# Reading a minibinder's interface with fructose 1,6-bisphosphatase

The starting design is an 83-residue minibinder that lays a strand and a helix against fructose 1,6-bisphosphatase from Lactobacillaceae. Every structure and binding effect described here is computed, and none is measured.

Target sequence: MKPTEKDVLNDITTWILSANKYVHEHLNSINDIRSKSGEYDLVTSIDDAVEQMLDKNISDKYPESLIIGEEKKEKDYSQINNGLVFFVDPIDGTLNLVKKHDCFAIMIGVYYDGEPLCAGIMDVMNNELYWGGMETGVYCNDTKLNPAVDLPLREGLVGVSWRQFLKNAFEEIRIAKNSAGIRVMGSAGLEFVEVITGKHIAYLASLNPWDIAAGNVLVQALGYRISSVNGNSINLAKVNHIMVANPQTYRDIRKIQAY

Starting design: GYIEAELDPDGRILAVKAVVYIPGDEIPIIEMDVSLYSPDPEKIKRIYELYLEAKKEFERLGDNVTLDIAVKYLRKILEEERR

A model of the two together, with the target as the first chain:
Amino acid sequence: MKPTEKDVLNDITTWILSANKYVHEHLNSINDIRSKSGEYDLVTSIDDAVEQMLDKNISDKYPESLIIGEEKKEKDYSQINNGLVFFVDPIDGTLNLVKKHDCFAIMIGVYYDGEPLCAGIMDVMNNELYWGGMETGVYCNDTKLNPAVDLPLREGLVGVSWRQFLKNAFEEIRIAKNSAGIRVMGSAGLEFVEVITGKHIAYLASLNPWDIAAGNVLVQALGYRISSVNGNSINLAKVNHIMVANPQTYRDIRKIQAY
Amino acid sequence: GYIEAELDPDGRILAVKAVVYIPGDEIPIIEMDVSLYSPDPEKIKRIYELYLEAKKEFERLGDNVTLDIAVKYLRKILEEERR
Repeated sequence: MKPTEKDVLNDITTWILSANKYVHEHLNSINDIRSKSGEYDLVTSIDDAVEQMLDKNISDKYPESLIIGEEKKEKDYSQINNGLVFFVDPIDGTLNLVKKHDCFAIMIGVYYDGEPLCAGIMDVMNNELYWGGMETGVYCNDTKLNPAVDLPLREGLVGVSWRQFLKNAFEEIRIAKNSAGIRVMGSAGLEFVEVITGKHIAYLASLNPWDIAAGNVLVQALGYRISSVNGNSINLAKVNHIMVANPQTYRDIRKIQAY
Repeated sequence: GYIEAELDPDGRILAVKAVVYIPGDEIPIIEMDVSLYSPDPEKIKRIYELYLEAKKEFERLGDNVTLDIAVKYLRKILEEERR
């Protein structure tokens, strides 16, 4: 039987709040910093603990579900379009956590039969949980959000992944020159939050599925546009070069990328 | 525009912040605060040298630092970090 959006939302928001509490209690005792796949890709004891907490909660409540998580060694994408799937990023922005004790997020995105169901993004240090689903809409804590004003590219700030921006494979420098400017936050979750709240009008990045999944649900629930850079749908079985923006900015970016 | 570094107590570079303005504008066209990590002390030393080269040029150019100039120097740092 397909779980309801409301029941899954109640579960993931409860679990994210518990993980958030754990992070605050242990923030000053980070003690196992290591590199996963390169020098930019850190993991801490907090990342491991939050992953274990969330995985256990999911597995206990939804034993037949698939979990795709940043900290899991094996990722089985063959079944992501069948049944209930949880995409978990226990700490998005670990380098920010280590260096700044700020600007990092906890994320869960939930899909059923490959379709968006619900999600949560916790801005940990601000204690702001962005949560919702396709039927529920989107909330920050207890406040229901409305989509931001639909501004053109020239009027707003664009969030970028700095590595993607510097490569400029998708006209990112021209996009910047036609905007009010670019910002780099170092956390995919918080870049999605900036778009959700209208503080940025777009976000461009090369991201793993667990970085995209939650934001993808929330921005679609608010009516923003999201795709890969060539206009194709997001494929949560691989890395995507994404663009997310309000509708007018999305069209402006597409025009720049087309010539 | 300007470029700054955050250092740890041992003088190892932890982050680079680059800010570039359009002349006469109060809102930067670039504001990037990029955290860096490497367990290799020789790589960190080379990155710091690239930062110093960038800092010298940003100071020399002042208001004439452009987006293209900033991208040039930031790309050098990125390429070294990934090596």

The binder's third strand pairs with a target strand, with Ile29 and Glu31 forming backbone hydrogen bonds to the target's Ile182. Farther along, it passes the target's Trp162 and reaches Leu95. The binder's second helix covers a hydrophobic patch made of the target's Trp162, Phe165, Leu166 and Ile173, bordered by Arg163, Lys167 and Lys177.

Each mutant is compared with the baseline, the best design so far. All replacements are in the binder.

## 1. Position 28

What happens with glutamine in place of Pro28, in the loop before the third strand?

Result: The mutant ranks worse, and proline stays. In the baseline, the backbone of Pro28 hydrogen-bonds to the target's Arg183, whereas the mutant cannot be placed reliably on the target. Glutamine has the same backbone carbonyl, so proline may matter because its ring holds the loop in shape.

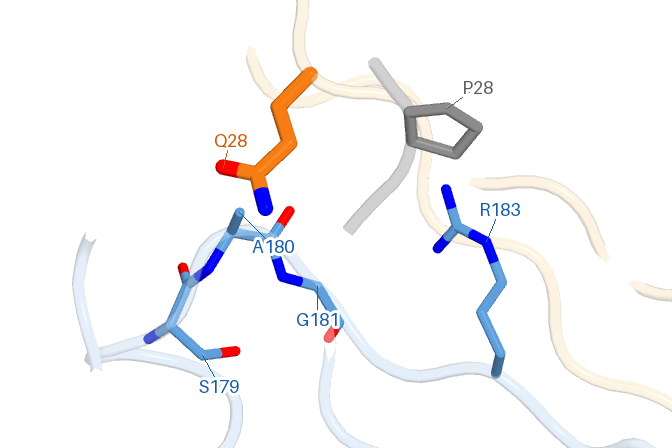
Glutamine (orange) in place of Pro28 (gray), laid onto the baseline pose, with target residues Ser179, Ala180, Gly181 and Arg183 in blue. The close-ups each come from a single predicted structure, whose polar contacts are dashed; the discussion ignores those that don't recur across predictions.

## 2. Positions 31 and 81

How does the design fare with aspartate in place of Glu31 on the third strand and serine in place of Glu81 on the second helix?

Result: It comes out behind in the prediction, so both glutamates remain. Each forms a salt bridge with the target's Arg183 or Arg163, respectively, and the mutant's position is uncertain. Aspartate shortens the reach of one charge and serine removes the other, so either could be responsible.

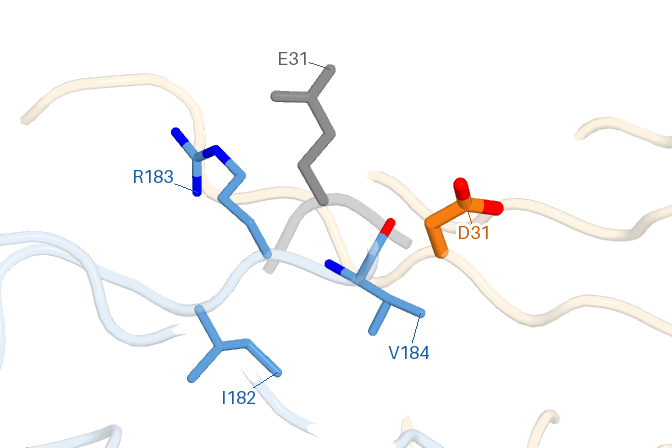
Aspartate in place of Glu31, laid onto the baseline pose beside the target's Ile182, Arg183 and Val184.

## 3. Position 29

What about aspartate in place of Ile29, early in the third strand?

Result: This replacement is expected to hurt and is dropped. Ile29 pairs backbone to backbone with the target's Ile182, and no dependable arrangement emerges for the mutant. Aspartate is a much poorer strand former than isoleucine, which may unsettle the pairing.

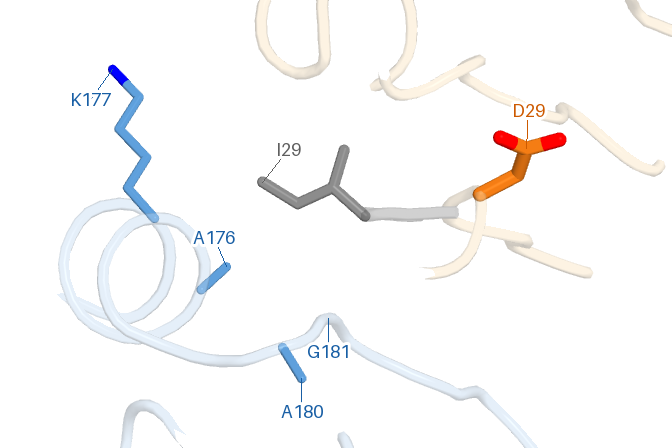
Aspartate in place of Ile29, overlaid on the baseline pose near the target's Ala176, Lys177, Ala180 and Gly181.

## 4. Positions 30 and 82

What follows from leucine in place of Ile30 on the strand, together with glutamate in place of Arg82 on the helix?

Result: The mutant ranks better and becomes the baseline. Leu30 rests against the target's Ile182, as isoleucine does. Arg82 holds a positive charge near the target's Arg163 and Lys167, whereas Glu82 forms salt bridges with both. The binder's Leu78 also gains contact with Lys167. Turning repulsion into attraction is a plausible explanation, although neither replacement is tested alone.

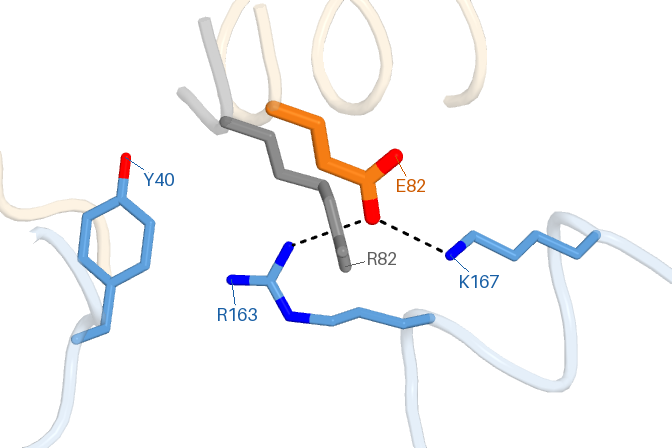
Glutamate in place of Arg82, with the target's Tyr40, Arg163 and Lys167.

## 5. Position 32

How does valine in place of Met32, midway along the third strand, compare?

Result: It comes out far behind in the prediction, and methionine stays. Met32 nestles against the target's Trp162, Phe165 and Val184, while the mutant has no trustworthy placement. Valine is also hydrophobic, but probably too short to fill this space.

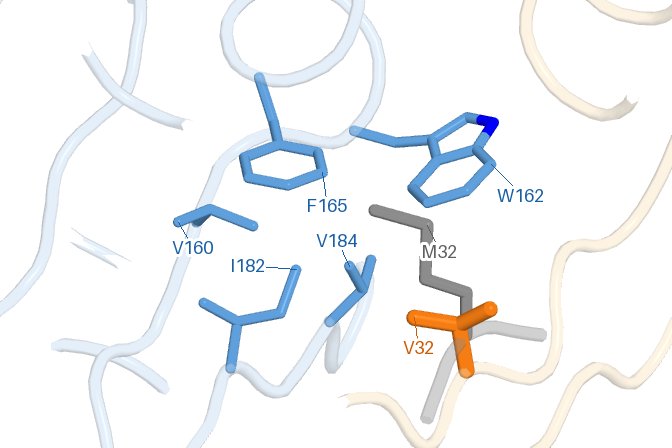
Valine in place of Met32, among the target's Val160, Trp162, Phe165, Ile182 and Val184.

## 6. Position 36

What does lysine in place of Leu36 do, toward the end of the third strand?

Result: It is predicted to be strongly deleterious and is set aside. Leu36 has no consistent target contact in this baseline, and the mutant's position is unresolved, so contacts do not explain the outcome. Leucine does touch the target's Trp162 in the starting design, hinting at nonpolar surroundings ill suited to a charge.

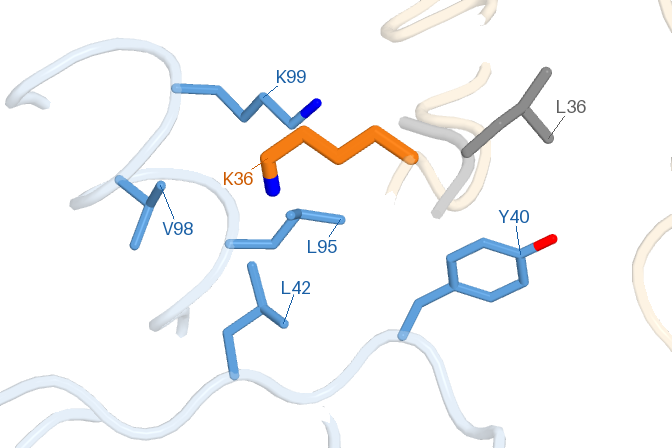
Lysine in place of Leu36, laid onto the baseline pose with the target's Tyr40, Leu42, Leu95, Val98 and Lys99.

## 7. Position 36

And what about proline in place of Leu36?

Result: This mutant ranks far worse, so leucine remains. Again there is no steady contact to lose and no reliable complex to inspect. Proline lacks a backbone amide hydrogen and tends to break strands. Taken with lysine, it suggests that Leu36 supports the binder's own structure.

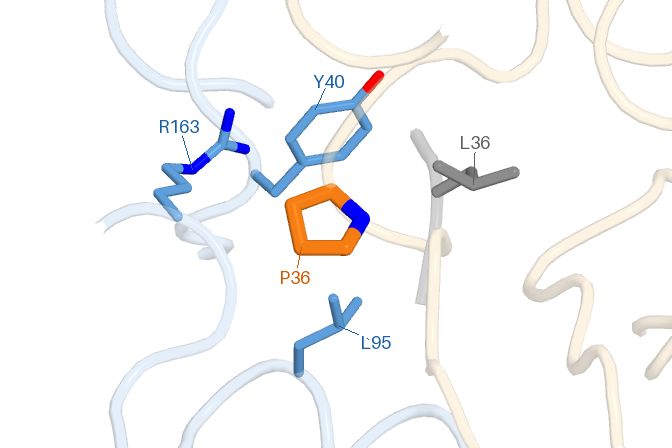
Proline in place of Leu36, overlaid on the baseline pose with the target's Tyr40, Leu95 and Arg163.

## 8. Position 34

What is the effect of asparagine in place of Val34, on the same strand?

Result: The replacement is expected to hurt and is not kept. Both side chains lie against the target's Trp162, so no lost contact accounts for it. Asparagine carries its polar amide close to the backbone, which may suit both the strand and the aromatic neighbor less well.

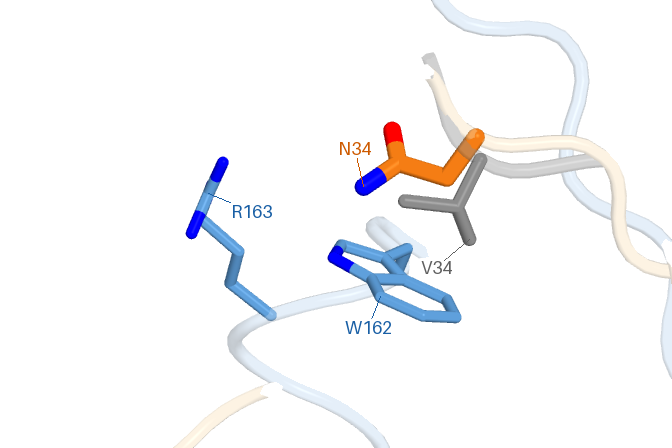
Asparagine in place of Val34, beside the target's Trp162 and Arg163.

## 9. Position 35

One residue along, what is the effect of valine in place of Ser35?

Result: The mutant comes out far ahead in the prediction and is the new baseline. Serine touches the target's Leu95, while valine contacts both Leu95 and Lys99. The binder's Glu31 also gains a backbone hydrogen bond with the target's Val184. Valine probably helps both by covering nonpolar surface and by favoring the extended shape that strand pairing needs.

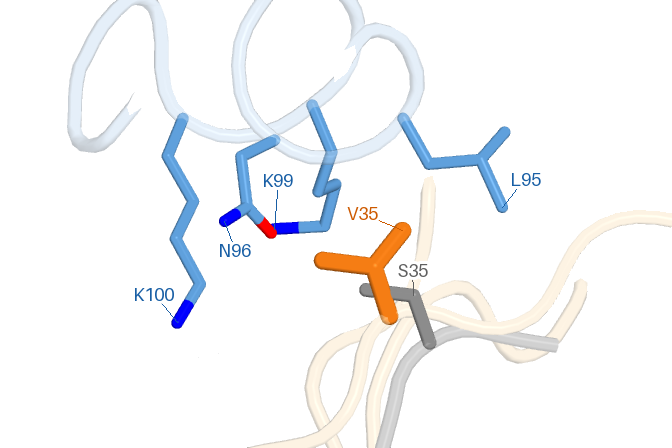
Valine in place of Ser35, with the target's Leu95, Asn96, Lys99 and Lys100.

## 10. Positions 30 and 71

Where does a mutant land with glutamine in place of Leu30 on the strand and alanine in place of Val71 on the helix?

Result: It ranks far worse, leaving the baseline unchanged. Leu30 covers the target's Ile182, and Val71 sits against its Phae165, Leu166 and Ile173. The mutant finds no convincing fit. Added polarity and lost bulk could each erode hydrophobic packing, and their shares cannot be separated.

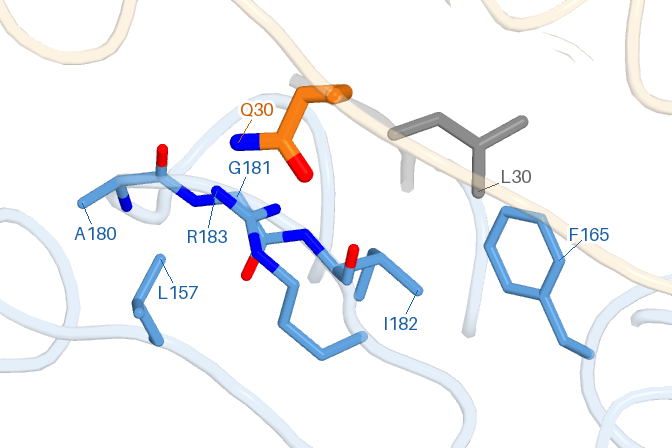
Glutamine in place of Leu30, laid onto the baseline pose near target residues including Leu157, Phe165 and Ile182.

## 11. Positions 29 and 82

What happens with asparagine in place of Ile29 and tyrosine in place of Glu82?

Result: The pair is predicted to be strongly deleterious, and neither is kept. Asn29 preserves the backbone bond to the target's Ile182. Tyr82 leans on the target's Arg163, but the salt bridges to Arg163 and Lys167 vanish, and the binder's Leu78 loses contact with Lys167. The missing charge probably matters, though asparagine's weak preference for strands may contribute.

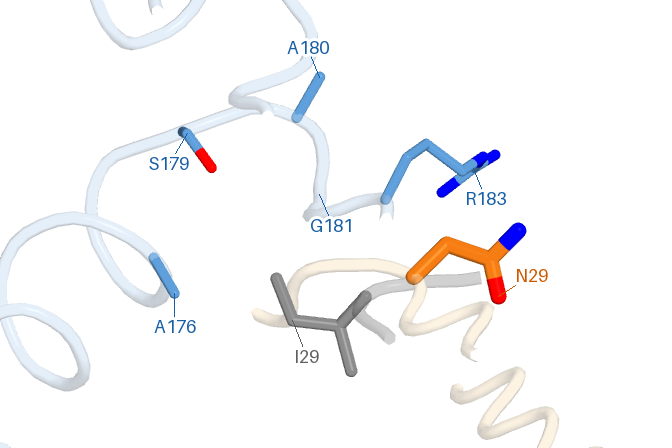
Asparagine in place of Ile29, with the target's Ala176, Ser179, Ala180, Gly181 and Arg183.

## 12. Positions 34 and 37

How does the third strand take isoleucine in place of Val34 and proline in place of Tyr37?

Result: The combination is predicted to be roughly neutral, and the baseline stands. Ile34 keeps the contact with the target's Trp162, and Pro37 settles against its Leu95, which tyrosine only grazes. The binder's Met32 gains contact with the target's Phe165, while its Leu36 trades packing against Trp162 for a backbone hydrogen bond to the target's Lys99. These gains and losses may cancel.

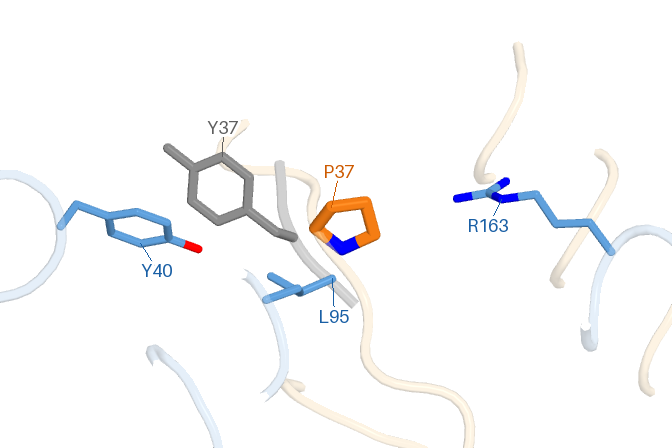
Proline in place of Tyr37, near the target's Tyr40, Leu95 and Arg163.

## 13. Positions 29 and 68

What comes of valine in place of Ile29, with leucine in place of Asp68 on the second helix?

Result: The mutant falls far behind in the prediction and is discarded. In the baseline, Ile29 pairs with the target's Ile182 and Asp68 forms a salt bridge with its Lys177. How the mutant would sit is unclear. Leucine cannot make that bridge, while valine is a mild change, so the lost charge is the likelier cause, though this is not isolated.

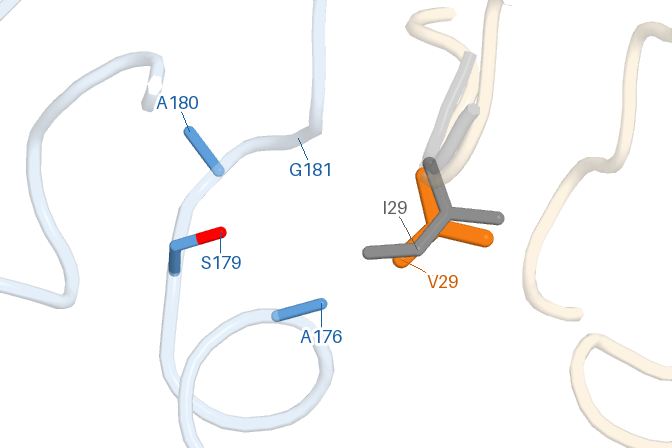
Valine in place of Ile29, overlaid on the baseline pose with the target's Ala176, Ser179, Ala180 and Gly181.

## 14. Position 34

How does glutamine in place of Val34 fare?

Result: It is predicted to be beneficial and joins the baseline. Like valine, asparagine and isoleucine, it lies against the target's Trp162, so contacts alone do not explain the ranking. Being one methylene longer than asparagine, glutamine may offer the ring a nonpolar stem while holding its amide nearer to water.

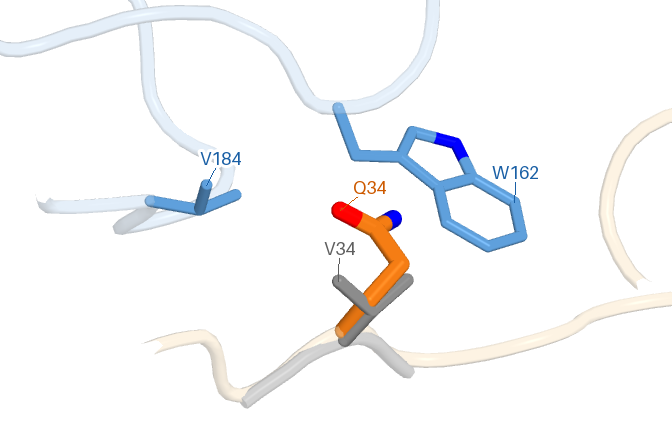
Glutamine in place of Val34, beside the target's Trp162 and Val184.

## 15. Positions 25 and 32

What about arginine in place of Asp25 in the loop, with isoleucine in place of Met32 on the strand?

Result: The mutant ranks better, and both replacements are kept. Asp25 has no lasting target contact, whereas Arg25 hydrogen-bonds to the backbone of the target's Ser179. Ile32 retains methionine's contacts with the target's Trp162 and Val184, perhaps because it has bulk that valine lacks.

Elsewhere in the binder, Asp33 gains a backbone hydrogen bond to the target's Lys100, Leu74 packs against Trp162, and Glu81 hydrogen-bonds to that same tryptophan. The binder's Val71 loses touch with the target's Leu166. Neither replacement can be credited alone.

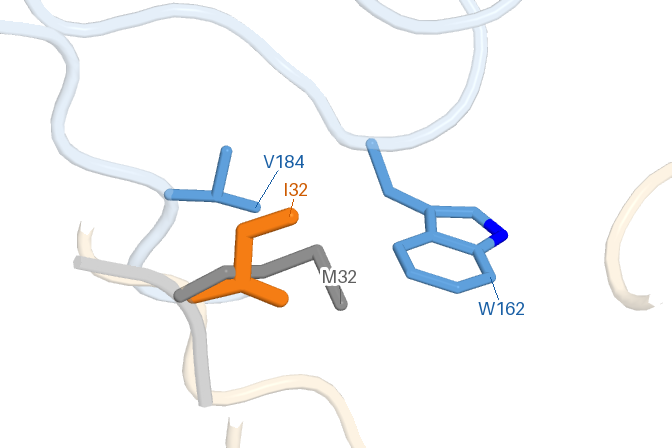
Isoleucine in place of Met32, with the target's Trp162 and Val184.

## The resulting design

The last mutant is the best of the series and comes out far ahead of the start in the prediction. It carries Arg25, Leu30, Ile32, Gln34, Val35 and Glu82, and its interface is modelled with confidence.

Final design: GYIEAELDPDGRILAVKAVVYIPGREIPILEIDQVLYSPDPEKIKRIYELYLEAKKEFERLGDNVTLDIAVKYLRKILEEEER

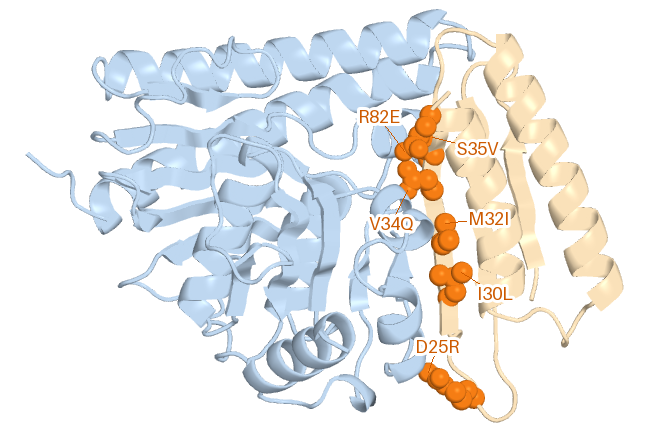
The whole final complex, with the target pale blue, the binder pale orange and the side chains that differ from the start as orange spheres.

## What this target wants from a binder

The predictions favor a strand that pairs with the target's Ile182 and Val184 through binder positions 29, 31 and 33, with a good strand former such as isoleucine at 29. They favor hydrophobic side chains alongside: leucine at 30, something larger than valine at 32, valine at 35 against the target's Leu95 and Lys99, and leucine at 36. At 34, beside the target's Trp162, glutamine ranks best of the residues tried.

On the binder's helix, the favored design keeps Val71, Leu74 and Leu78 over the hydrophobic patch. Acidic side chains at binder positions 31, 68 and 82 face the target's Arg183, Lys177, and Arg163 with Lys167, respectively, though the evidence for these charges comes from paired replacements.

The predictions disfavor glutamine for the proline at 28, short polar residues at 29 or 34, and lysine or proline at 36. They also weigh against combinations that thin the hydrophobic packing or withdraw acidic partners from the target's positively charged rim.